Client: How does the starting design sit on its target?

Consultant: The target is a Hyphomicrobiales protein annotated as RNA signal recognition particle, possibly one domain of it.

Target sequence: MFISGWVVPVPTDKREEFKKWAEVSVAFFKENGAIDAVNGWGDYVPDGQLTSLPMAVKLQPGETVVFGWIVWPDKETNDRTMQAMMVDPRFGPEQNPMPADGKRIIFGGFSLLNRM

Starting minibinder: GLKIEMDFEEKLIVKADAEEEKYKLELNIDITDEEGKVTKLHYTVFKNDNGNPIGSKLEVLENPIPELTDWKLRMIAVMAARDAAEALEALRQ

In silico complex, binder last:
């Protein structure tokens, strides 16, 4: 199994708008074979001294850290789904803009180590 | 859909700005839409002695495709860099 994950700084007053965007994206991932997909809205995310999630995304006043991931059966399913997402009208900039600064998203892929 | 083409090269950094930076992977990425419009990206991944990524720089040289917003460009660049790194590793085996 493969995991794709992200960290995104979202304006705190856009929590509901981001939730709606995330619901469309999670539905899209599930349609394309995702085993699971989640987004977490920051509750206790320390500022840190050496490193932190806020530092990593250059969190600004009035923003909240979102942490999320998708569990895929394999890397190939993730790759096909992400390529399809790039051209899907459900994620067009006028139809459904992501309500966050897209220049500060952190994205990565992971091989599954364990799952309970 | 989109056609994504890339050139990439990994180089030793002779005079690094930071001591930890030993290698860089440079990508030139062209993204062509169905109308023939081309978005051009330059993406650099800096690596330490162990080959681990420790920094990156994304430059958007041209973007005539309005559907390709900032988060999409970053995701394309990260996935392209992963593909390039895997291809380089396969050549070492």

The binder's helix lies across the target's M82, M85 and M86, with a charged end beside the target's K75 and D79. All structures and outcomes here are model predictions, untested by experiment.

Client: The first candidate changes the binder's P to F at position 66, D to G at 70 and R to Q at 74.

Consultant: P66 grazes target P93, D70 rests against target G102 and K103, and R74 hydrogen-bonds to that lysine's backbone. Predicted affinity falls. No reliable pose emerges, so the cause is unclear.

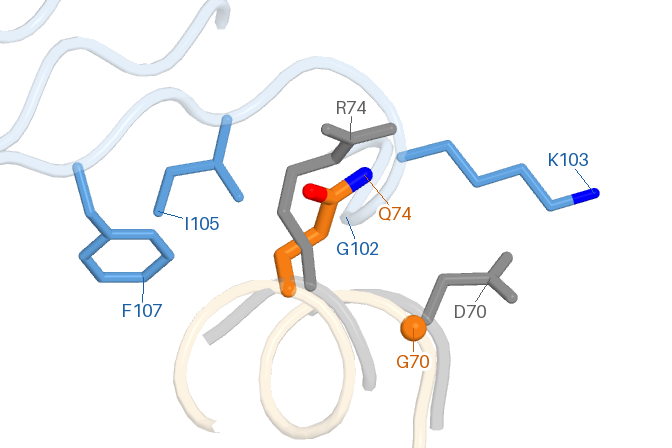
Binder positions 70 (D to G) and 74 (R to Q) near target G102, K103 and I105, with old side chains gray, new ones orange and target residues blue. Here and below, any dashes link polar atoms that lie close in one sampled model; a bond that most other predictions lack is treated as absent in the text.

Client: What about K to Q at position 72, M to F at 79 and R to Q at 82?

Consultant: K72 lies against target M86 and F91, hydrogen-bonding to the latter's backbone. M79 touches target D79 and M82, and R82 pairs with that aspartate. This is a far poorer predicted binder. Its placement is uncertain; losing polar contacts may contribute.

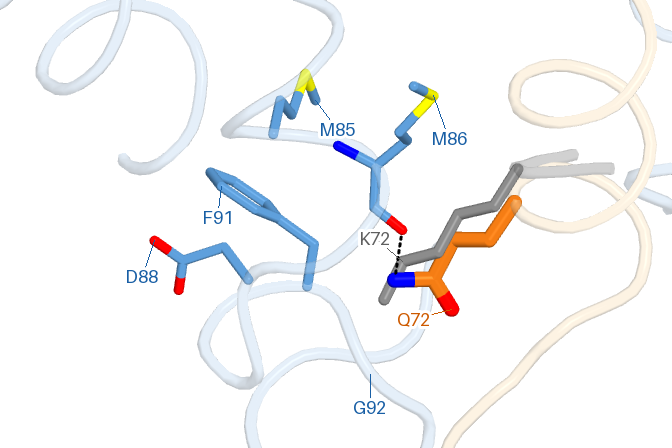
K to Q at position 72, near target M86 and F91.

Client: And D to Q at position 70, W to Y at 71 and M to F at 75?

Consultant: Beside D70, W71 nestles among target W21, M85, M86 and M98, while M75 meets target M82 and F107. Predicted affinity drops sharply. There is no dependable pose, but hydrophobic character alone seems insufficient; shape may matter.

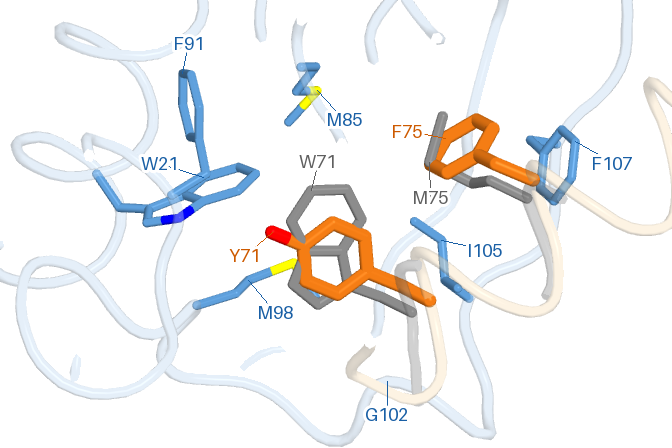
Positions 71 (W to Y) and 75 (M to F), near target W21, M98 and F107.

Client: R to I at position 74, with V to S at 78?

Consultant: Besides its hydrogen bond, R74 touches target I105; V78 brushes target F107. The pair is predicted to be harmless, though no improvement. Both new residues contact target F107, and I74 also meets target K103, so packing may replace the hydrogen bond.

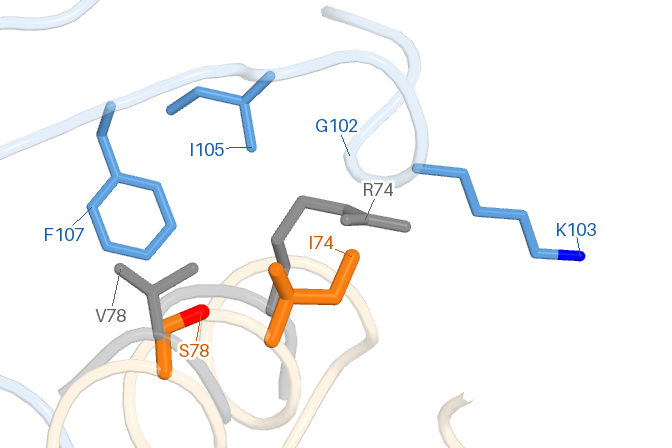
Positions 74 (R to I) and 78 (V to S), near target K103 and F107.

Client: K to I at position 72 and M to K at 79?

Consultant: The originals cover target F91, M86 and M82. Predicted affinity falls steeply, and the pose becomes unreliable. Isoleucine's side chain cannot hydrogen-bond, and lysine brings charge beside a methionine; either could matter.

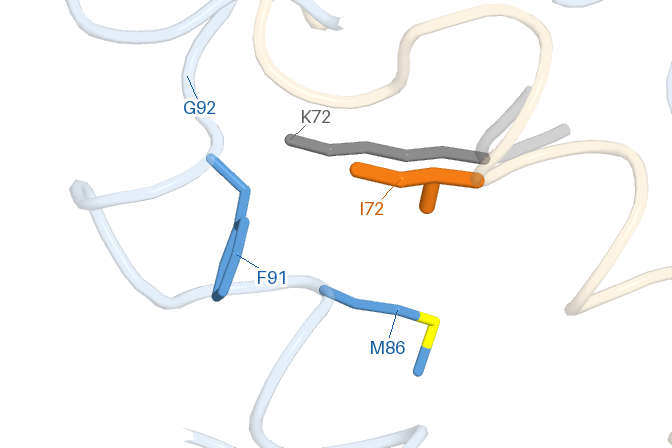
K to I at position 72, near target M86 and F91.

Client: D to Y at position 70, plus M to A at 75?

Consultant: D70 borders the target's K103 loop, and M75 reaches target M82 and F107. The pair is predicted to be very harmful. No trustworthy pose results, though alanine plausibly leaves a gap.

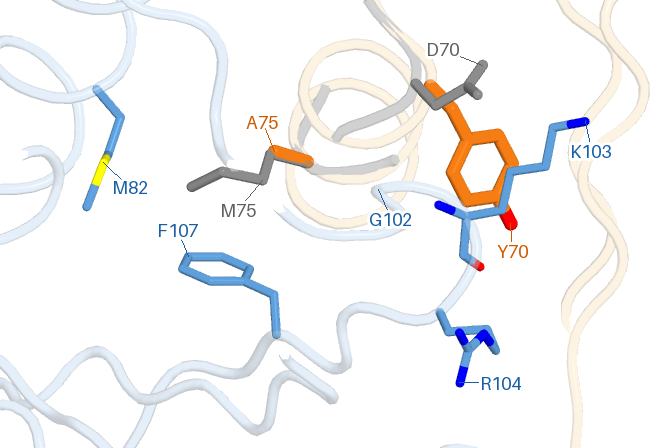
Positions 70 (D to Y) and 75 (M to A), overlaid on the earlier pose near target M82, K103 and F107.

Client: D to N at position 70 and W to G at 71?

Consultant: D70 sits near the like-charged target D101, and W71 among methionines. The result is a much poorer predicted binder, with no settled placement. Glycine removes the ring and destabilizes helices, probably outweighing any relief of repulsion.

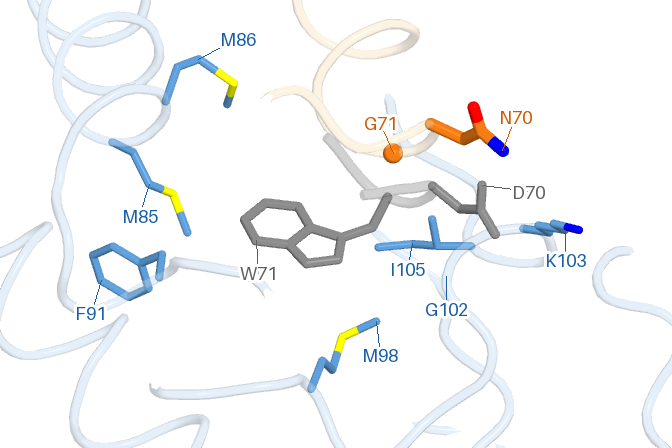
Positions 70 (D to N) and 71 (W to G), near target M85, M98 and K103.

Client: G to D at position 1, K to T at 72 and M to D at 75?

Consultant: G1 skims target V87; the others contact the target patch of M82, M86, F91 and F107. Predicted affinity plunges. The pose is doubtful, but burying aspartate there would likely be costly.

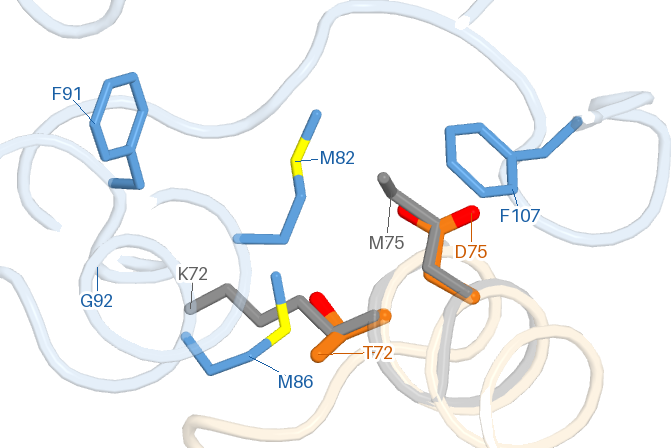
Positions 72 (K to T) and 75 (M to D), overlaid on the earlier pose near target M82, F91 and F107.

Client: K to L at position 72, with R to V at 74?

Consultant: Both originals hydrogen-bond to the target's backbone, at F91 and K103. These substitutions are predicted to be strongly harmful, leaving no credible pose. Since isoleucine was tolerated at 74, suspicion leans toward position 72.

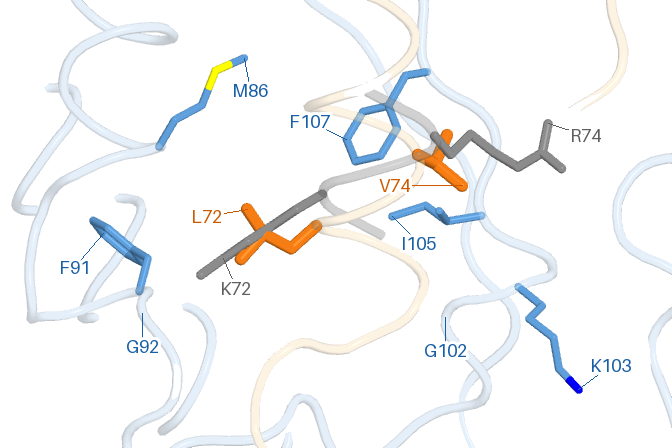
Positions 72 (K to L) and 74 (R to V), near target F91 and K103.

Client: D to E at position 70, M to Y at 75 and I to E at 76?

Consultant: D70 touches target K103, M75 target F107, and I76 target M86. This makes a far poorer predicted binder. Its position is unresolved; a rigid ring or added charge may disrupt hydrophobic packing.

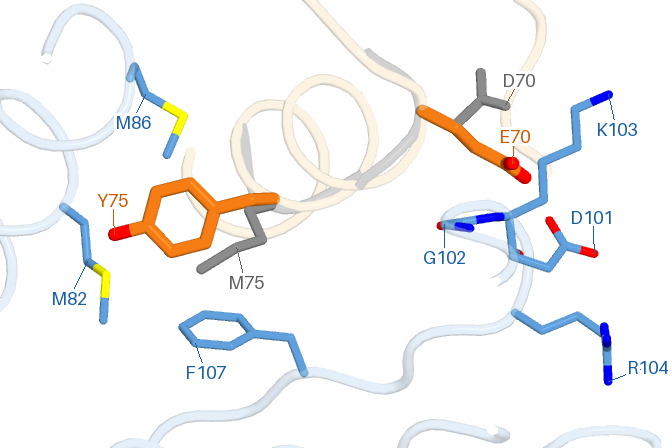
Positions 70 (D to E) and 75 (M to Y), overlaid on the earlier pose near target M82, K103 and F107.

Client: E to Q at position 67 and K to E at 72?

Consultant: E67 leans on target P93, and K72 bonds to target F91. Predicted affinity falls heavily, with no convincing pose. Glutamate cannot donate lysine's hydrogen bond, a possible explanation.

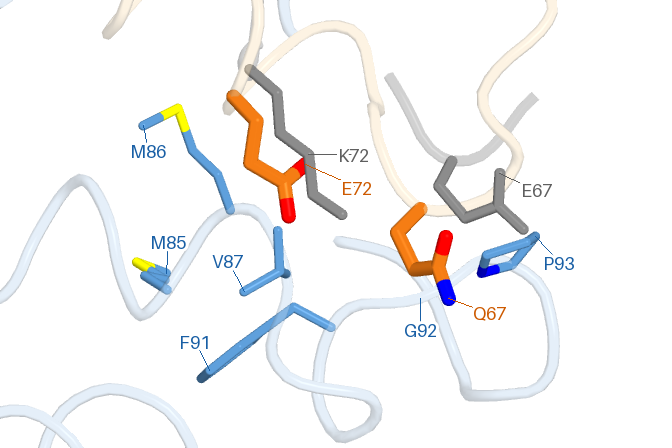
Positions 67 (E to Q) and 72 (K to E), near target F91 and P93.

Client: R to A at position 82 and E to L at 86?

Consultant: The originals form salt bridges with target D79 and K75, respectively. Predicted affinity is essentially unchanged. A82 loses contact and L86 only grazes target K75, but binder D83 now pairs with that lysine, perhaps compensating.

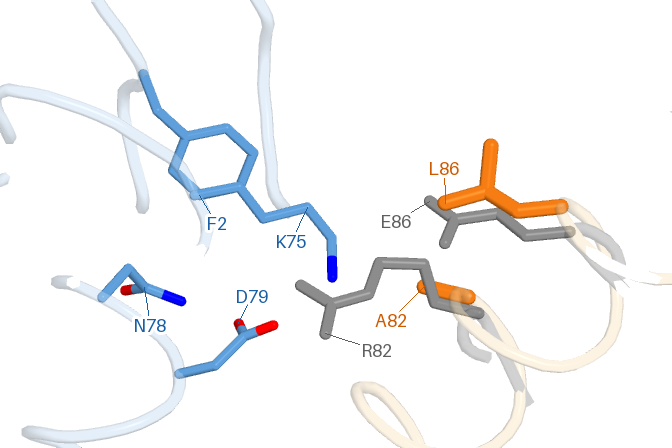
Positions 82 (R to A) and 86 (E to L), near target K75 and D79.

Client: L to I at position 2, K to V at 72 and M to P at 79?

Consultant: These residues contact target V87, F91 and M82, respectively. The trio is predicted to be severely harmful. No firm pose remains; proline may kink the helix, and lysine's hydrogen bond is again unavailable.

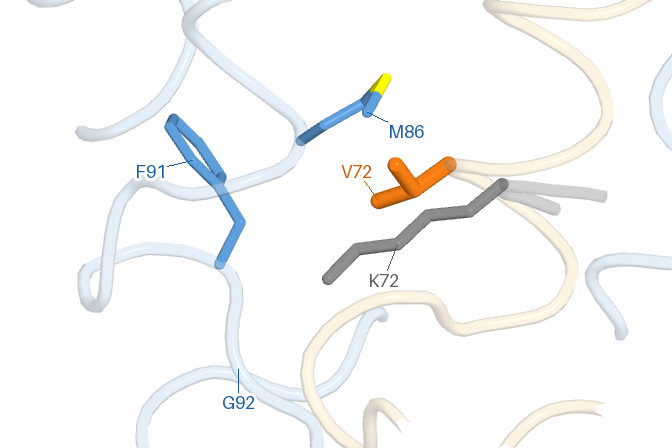
K to V at position 72, near target M86 and F91.

Client: D to E at position 70, M to R at 75 and I to M at 76?

Consultant: D70 adjoins target K103, while M75 and I76 cover target M82, F107 and M86. It is a poorer predicted binder. Those contacts persist and E70 gains a salt bridge to target K103, but binder R74 leaves target I105. Arginine's charge may suit the hydrophobic patch poorly.

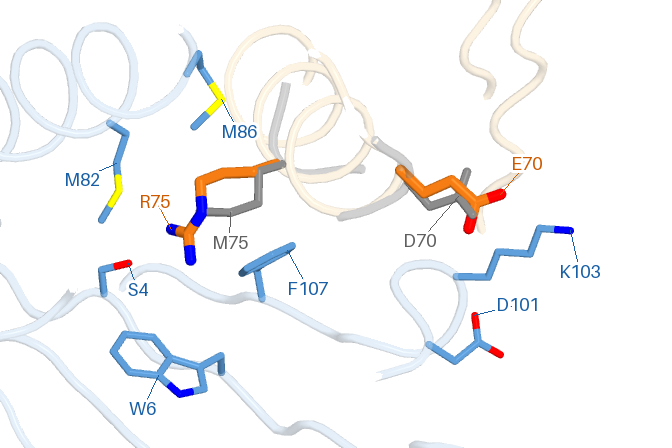
Positions 70 (D to E) and 75 (M to R), near target M82, K103 and F107.

Client: T to D at position 69, with V to I at 78?

Consultant: T69, just before the helix, touches target P93, and V78 hardly reaches target F107. Predicted affinity rises, making this the incumbent. D69 keeps its contact, while I78 packs against target F107. Aspartate may cap the helix and isoleucine improve the fit, but their contributions cannot be separated.

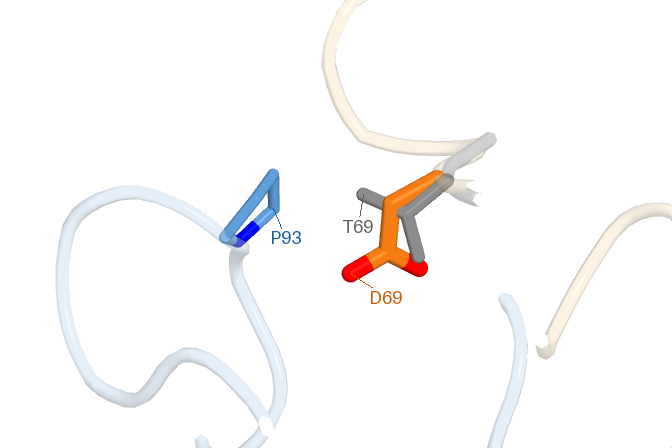
T to D at position 69, beside target P93.

Client: On that incumbent, D to K at position 17, N to D at 48 and A to E at 85?

Consultant: They sit in a strand, a loop and the helix, none steadily touching the target. This is a much better predicted binder and becomes the incumbent. The new residues make no steady contact either. However, binder F8 now meets target Q83 and M86, and E9 meets target A84, while L2 leaves target V87 and I78 leaves target F107. An indirect shift in pose is possible; the contacts do not explain its origin.

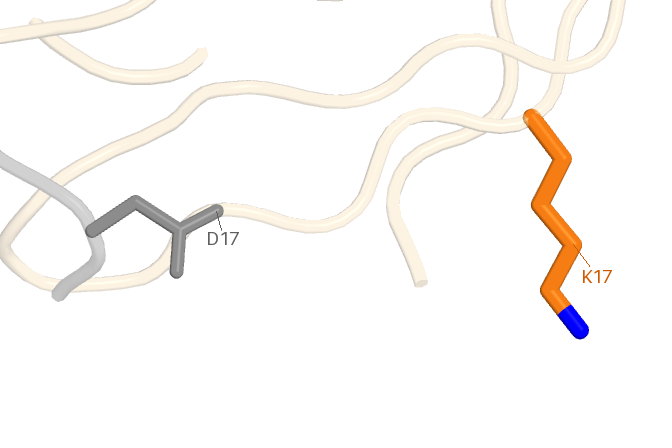
D to K at position 17, with the old binder overlaid on the new pose and no target residue close enough to draw.

Client: Which design is best overall?

Consultant: That last incumbent, a far better predicted binder than the start, with a confidently modelled interface. It carries K17, D48, D69, I78 and E85.

Final sequence: GLKIEMDFEEKLIVKAKAEEEKYKLELNIDITDEEGKVTKLHYTVFKDDNGNPIGSKLEVLENPIPELDDWKLRMIAIMAARDAEEALEALRQ

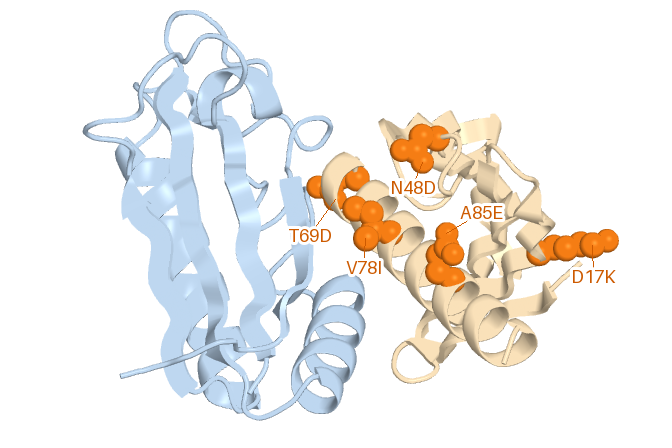
The final complex, with the target pale blue, the binder pale orange and substituted side chains as orange spheres.

Client: What does this target want from a binder?

Consultant: The predictions favor hydrophobic coverage around the target's M86: a large aromatic, W71, reaching target W21 and M98; flexible M75 against target F107; and I76, M79 and F8 alongside. They also favor K72, long enough to pack and donate a hydrogen bond to target F91's backbone. Binder positions 74, 82 and 86 appear more forgiving.

Every candidate replacing W71, K72, M75 or M79 is a poorer predicted binder, although each carries several substitutions. The predictions therefore favor keeping those residues, and avoiding added charge, lost bulk or helix breakers over the target's methionine-rich patch.